Biochemist: The target is the Immunity protein 52 domain-containing protein from Rhodococcus.

Target sequence: MSFFGRRPTVAGYWGTRVQSSQEVAQTMRAFLDDLEAIDPELALSLVSTAEFDKVPADLSVDGLVRIFEHSRSKEMGYSDTPGPGYDIDLSPEDGTARRVGAWVGGLETSAPNSVLVSLPTETQLTDSTRRLLDPDIGDAIMRVIVKHWEPERARWSIGDYRHLQNRSKGEVEVGWETYFHSGVTFDRSALPQSAVVEELPTGTLIRLGDKPMQVDAADIVAVRAALGYPVQAPQWVRSSPLHQMSRNVLTGWPASPFDSIVRWHSEPTCSRGSSIRIQRFGGRWSAIC

Starting minibinder: MREELLELIKDKSPIQQILIIRGAKRIYFDYPPSMTKEQLLEFVEKNPEKLKDFNYVEEIISR

The two are predicted to dock like this:
């Protein structure tokens, strides 16, 4: 039972974009309308308070302005602090395992601007929320994020895919769906054959198959290689996929999905003087809580 | 809860306090095992630097 981290999240990220509370409220309202149009289970009605409670909220543009302004009020100690932006946390009426969070309208500090849609884990699904893990719903959420927030990068992902990547700060995170703005270059010929590539008005969307929760680790690695990132053999499993999330030595080779990764030469696109290291690690994952 | 959090981090700069509180809120609502407000306060007391780290917060909520 000790495995966690299969909560799907669809998230977009961008650098500095200083906006007024009116601007972010207008964008948020339009975004929430489109989310609800995807599926009524994506309708949100509660806001988190400063006491970390969830209460009914006025989510009109005017109500959102007040929520966003309060997130930066002098009660939070930064009425004269430049540009941290605004935050909001919204959940559905039943308050269950799905929500929208956003940090928007500010300078990039140690954190980017972001919007995030959290979906139920497989074990948290109810009869009314079962559709939320369908690929067409995840794809629609991604497109609504891209449409309204115009992120520099976005992804539909779970912890399994995230941990596989050992990302450096600022890298595009690869997921079942991966979006990046047109300024990001990638090698189309290195993409896996399972990848469906679509050009959107502002960037590129890559989809890896039709089963969001079952993306092959090799496909994640191939998309990373196409983006020019270091290709490291995941070292979190020595025996089975479930053991990958508990305890593994990062100095060993993982089970069968990683045999093909270990045997492949990665042809990184790094320049002279930057070595690409394909390192074998024993994978060790801790059971969390 | 907010007043207790601010007391725990009163030695941090205003922008650091903002980042810590935002990180704590995201973990409190998104971390798959539910936690009490008391457990969150203990976590913040022991780990304020981690809560400013966006990548750490994202790792926790996706577990």

Structural biologist: Every structure and effect here is a prediction, with no binding measurements behind it.

Biochemist: What does the binder mutation G23→A do?

Structural biologist: G23, in helix 2, grazes the target's W103. The variant ranks better and becomes the parent sequence. Alanine still only grazes W103, but the pose shifts and binder I15 meets target P84. Alanine may steady the helix better than flexible glycine.

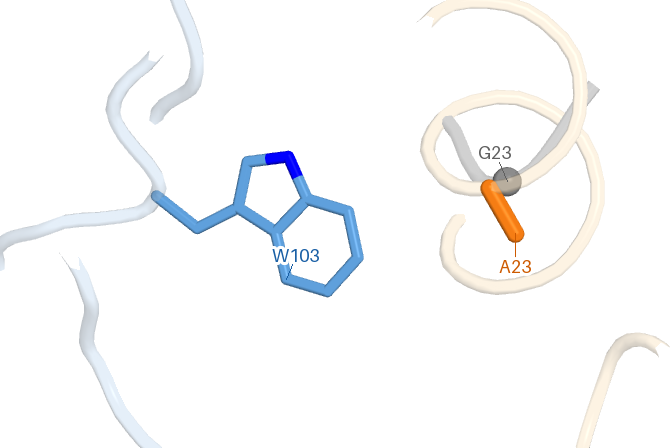
G23→A beside target W103, with the old side chain gray, the new one orange and target residues blue. Dashes in these pictures mark polar contacts in a single prediction; some don't hold up in repeat predictions, and the text doesn't count them.

Biochemist: And R2→V with A23→W?

Structural biologist: R2 rests against the target's A50, and A23 lies by W103. Computed binding drops sharply, and no reliable pose emerges. Tryptophan may be too bulky there, though either mutation could be responsible.

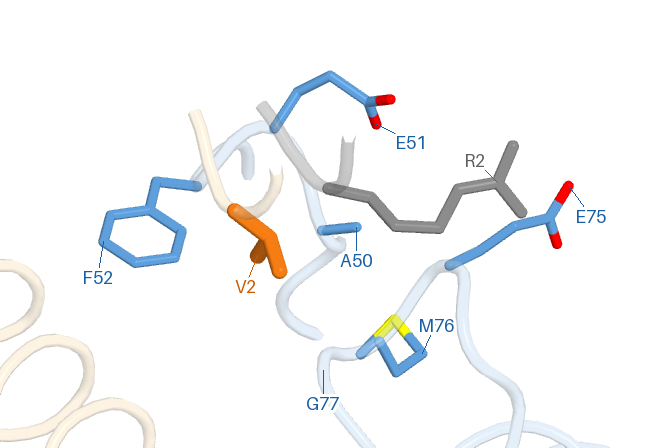
R2→V near target A50, E51, E75 and M76.

Biochemist: What about Y28→F, D30→E and K37→L?

Structural biologist: Y28 and K37 lie against target F52. K37 also hydrogen-bonds to E51's backbone and pairs with D53, while D30 forms a salt bridge with target R99. The calculation strongly disfavors this variant, leaving its placement uncertain. Losing lysine's polar contacts is one plausible cause.

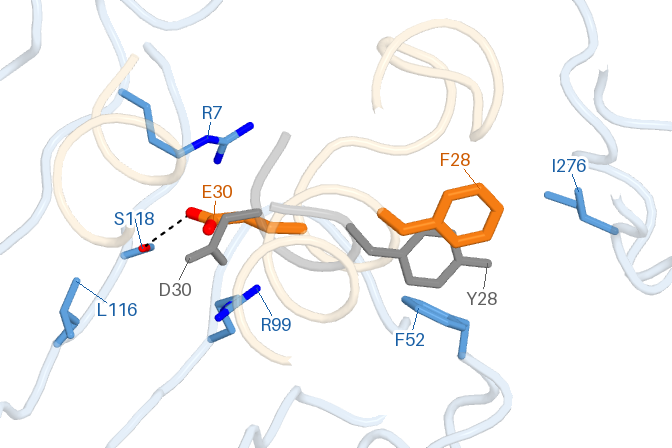
D30→E and Y28→F with target F52, R99 and S118.

Biochemist: What happens with E58→F alone?

Structural biologist: E58, in helix 5, hydrogen-bonds to target Y13 and forms salt bridges with R155 and R162. The variant ranks far worse, with no trustworthy pose. A phenyl ring cannot replace those interactions, so this basic patch probably needs the carboxylate.

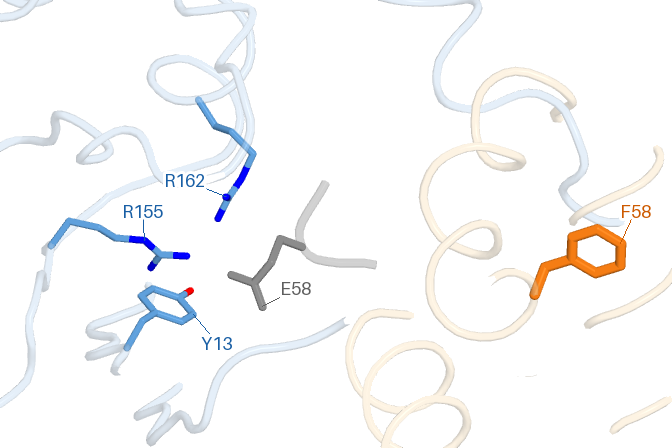
E58→F overlaid on the parent's pose, with target Y13, R155 and R162.

Biochemist: How about Y28→N with I60→V?

Structural biologist: Y28 leans on target F52, and I60 brushes target L250. Computed binding falls steeply, and the binder cannot be placed reliably. Both mutations remove nonpolar surface, which may weaken packing at the interface or within the binder.

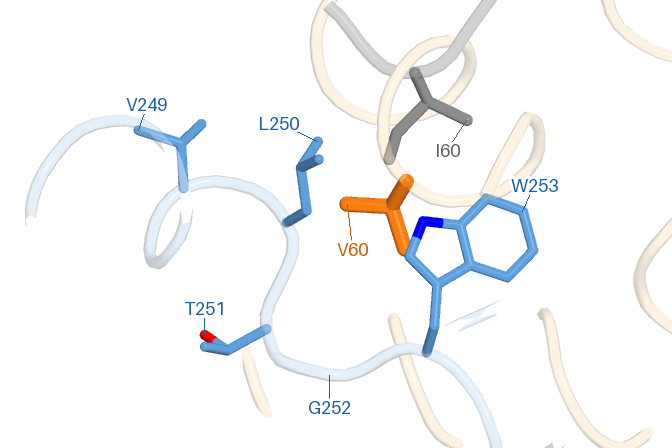
I60→V overlaid on the parent's pose, near target L250 and W253.

Biochemist: And I18→G, R26→F and E58→Q?

Structural biologist: I18 contacts the target's Y78 and P84, R26 lies on W103 near the like-charged R99, and E58 engages Y13, R155 and R162. This combination is heavily disfavored and yields no dependable pose. Position 58 again loses its charge, but glycine could also loosen helix 2.

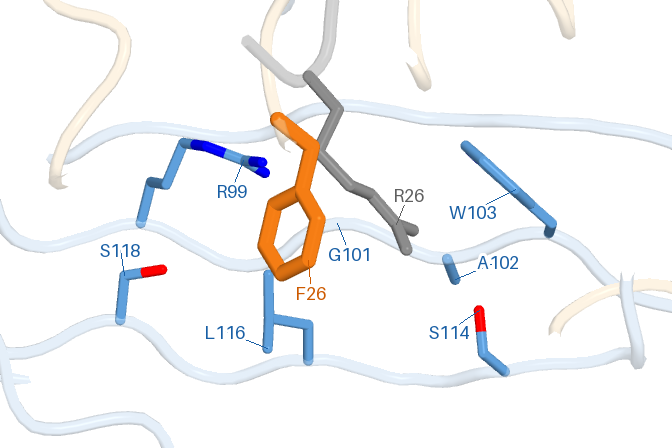
R26→F overlaid on the parent's pose, near target R99, W103 and L116.

Biochemist: What do F54→Y and R63→I do?

Structural biologist: F54 nestles among target Y13, W103, A111 and P112, and the terminal R63 touches L250. The ranking barely moves, so the parent sequence stays. Tyrosine keeps the same neighbors, suggesting room for its hydroxyl, while I63 meets target F4.

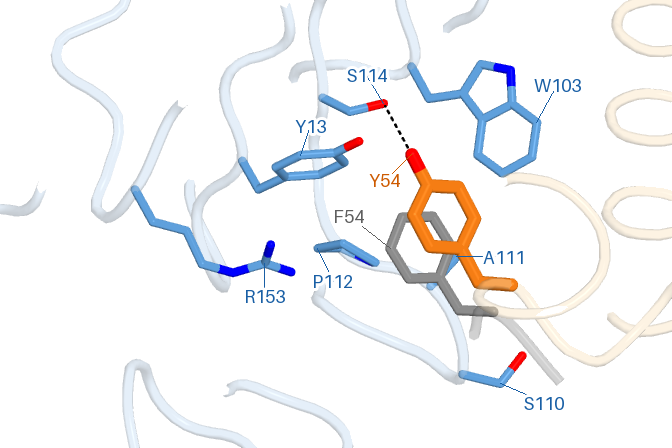
F54→Y among target Y13, W103, A111 and P112.

Biochemist: What about L5→F with Y31→K?

Structural biologist: L5 sits against target F52, while Y31, in a loop, has no consistent target partner. The variant ranks much worse and has no convincing pose. A larger ring might crowd F52, but the lysine's effect cannot be separated out.

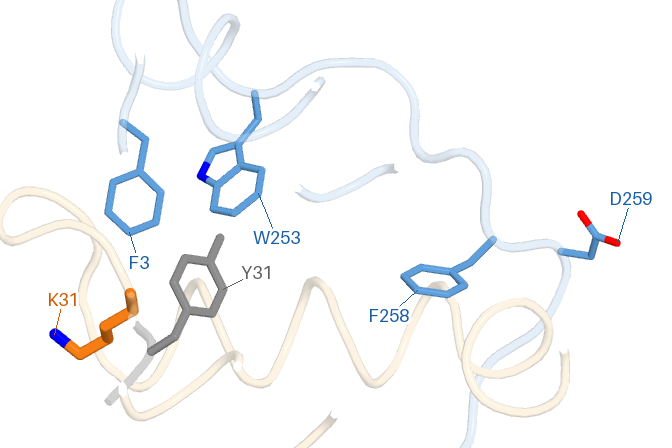
Y31→K with target F3, W253, F258 and D259.

Biochemist: And R2→H with Y31→M?

Structural biologist: R2 still contacts target A50, and Y31 still lacks a regular partner. Computed binding goes up, making this the parent sequence. H2 keeps that contact and adds a backbone hydrogen bond with A50, while M31 finds no stable partner. In the shifted pose, binder K25 pairs with target D89. These new bonds may help, but neither mutation can claim the gain alone.

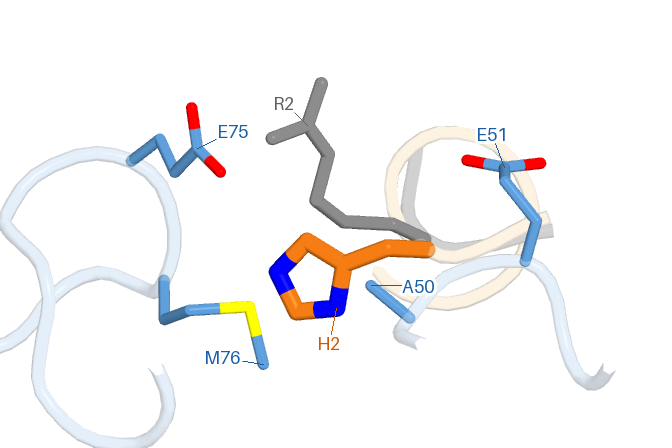
R2→H beside target A50, E51, E75 and M76.

Biochemist: How do D30→S and E59→D fare?

Structural biologist: D30 now hydrogen-bonds to target S118 and, through its backbone, to R7. E59 only skims target R162 and H163. The calculation favors the pair, and both are carried forward. S30 just brushes R7 and R99, while D59 takes over the R162 salt bridge from E58. The shorter acid may suit that arginine, though the pose also moves and K25 loses D89.

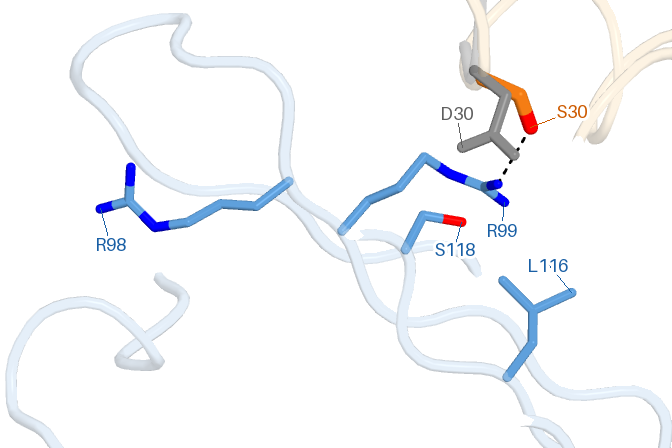
D30→S near target R98, R99, L116 and S118.

Biochemist: What about L19→Q with I61→K?

Structural biologist: Both make only light contact, L19 with target T109 and S110, and I61 with R7, T9 and L116. Computed binding goes down substantially. Q19 hydrogen-bonds to T109 and S110, but binder S62 loses its backbone bonds with target R7 and G159. Placing lysine near the positive R7 may be the problem.

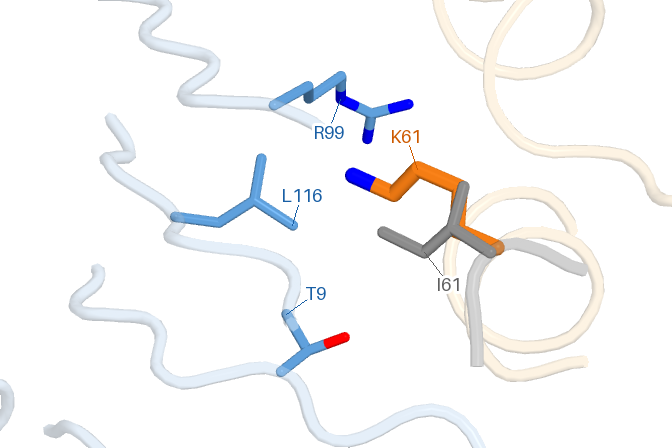
I61→K near target T9, R99 and L116.

Biochemist: And K52→L, Y56→W and S62→M?

Structural biologist: K52 grazes target S110, Y56 grazes D259, and S62 makes those backbone bonds with R7 and G159. This variant ranks better and becomes the parent sequence. L52 remains peripheral, but W56 packs against target W253. M62 keeps the R7 bond and settles among T9, R155, S157, I158 and R162. Binder R26 and F29 also gain backbone bonds with target R98. Added nonpolar packing probably helps, though the individual contributions are unknown.

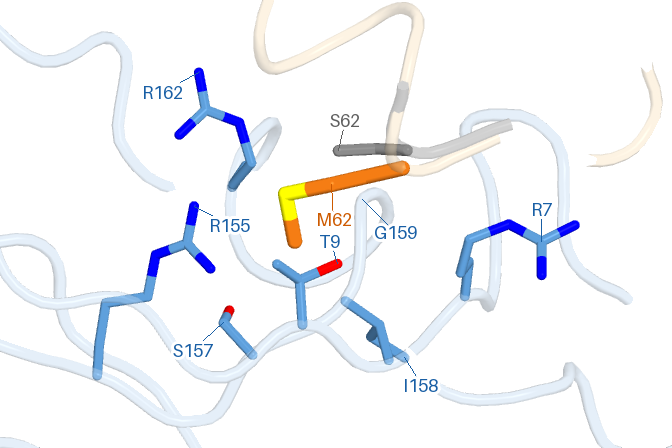
S62→M among target R7, T9, R155, S157, I158 and R162.

Biochemist: What does L19→N do alone?

Structural biologist: L19 lightly touches target T109, S110 and A111. Computed binding is essentially unchanged, and the parent sequence stands. N19 hydrogen-bonds to T109 and S110, perhaps merely replacing bonds to water. Since glutamine makes similar bonds, I61→K looks the likelier cause of that earlier drop.

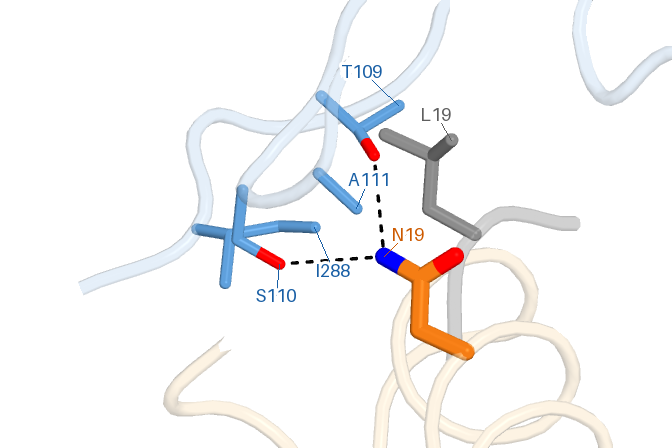
L19→N beside target T109, S110 and A111.

Biochemist: How about L19→I with F29→D?

Structural biologist: L19 has those same light contacts. F29 lies against target S48, F52, D53 and K54, with a backbone bond to R98. The variant ranks about level and is not kept. I19 rests on T109, while D29 hydrogen-bonds to S48 and contacts K54 but approaches the like-charged D89. Binder R26 gains a salt bridge with D89, possibly offsetting the lost ring.

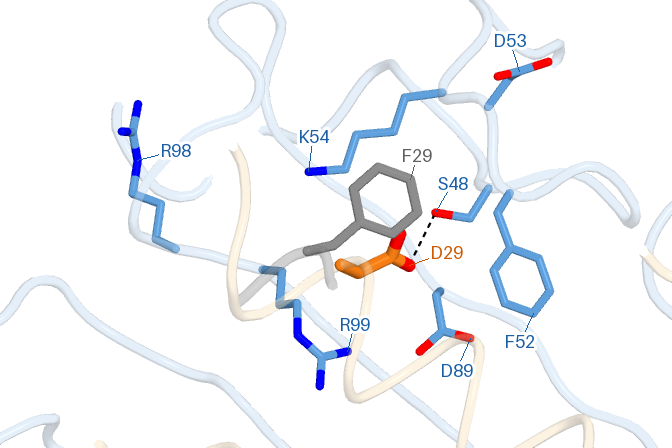
F29→D near target S48, F52, K54 and D89.

Biochemist: And F29→D with P32→N and R63→Q?

Structural biologist: F29 starts as before, P32 skims target R7 and Q124, and R63 hydrogen-bonds to target L250's backbone. The calculation shows no clear preference, so the parent sequence remains. D29 again bonds to S48, N32 stays marginal, and Q63 bonds to target F4's backbone. These positions seem tolerant.

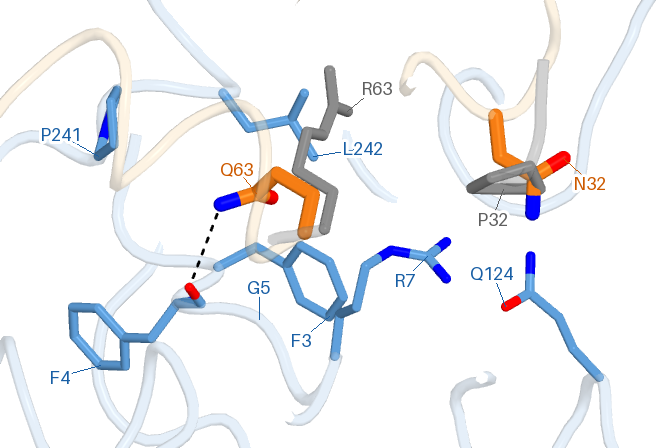
R63→Q and P32→N near target F4, R7 and Q124.

Biochemist: Which design comes out best overall?

Structural biologist: The one carrying R2→H, G23→A, D30→S, Y31→M, K52→L, Y56→W, E59→D and S62→M. It ranks far better than the start, with a confidently predicted interface.

Final sequence: MHEELLELIKDKSPIQQILIIRAAKRIYFSMPPSMTKEQLLEFVEKNPEKLLDFNWVEDIIMR

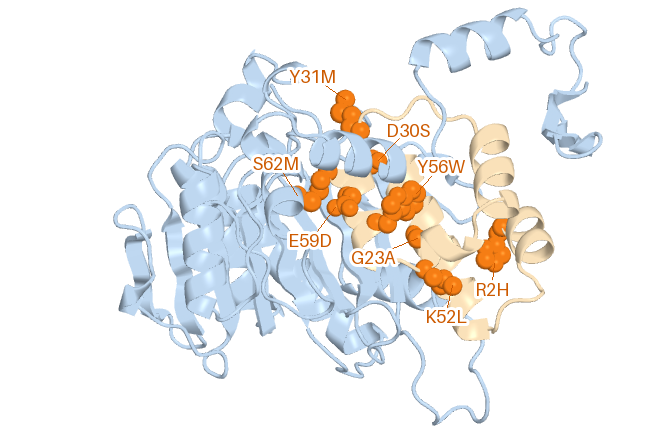
The final complex, with the target pale blue, the binder pale orange and side chains differing from the start as orange spheres.

Biochemist: So what does this target want from a binder?

Structural biologist: The predictions favor nonpolar cover over its exposed aromatics. Binder L5, Y28 and L40 surround target F52. W56, F43 and I60 cover W253, and an aromatic at 54 sits between Y13 and W103. M62 adds packing near T9 and I158.

They also favor complementary charges. Binder E58 and D59 face target R155 and R162, while binder R22 and K25 pair with D87, and K37 with D53. Single mutations support the acid at 58 and alanine over glycine at 23. The other preferences rest on contacts or combined mutations.

Positions 19, 29, 32 and 63 appear more forgiving. The predictions argue against removing the charge at 58 and, less certainly, against bulky rings at 5 or 23, lysine at 61, or stripping the polar contacts from 37.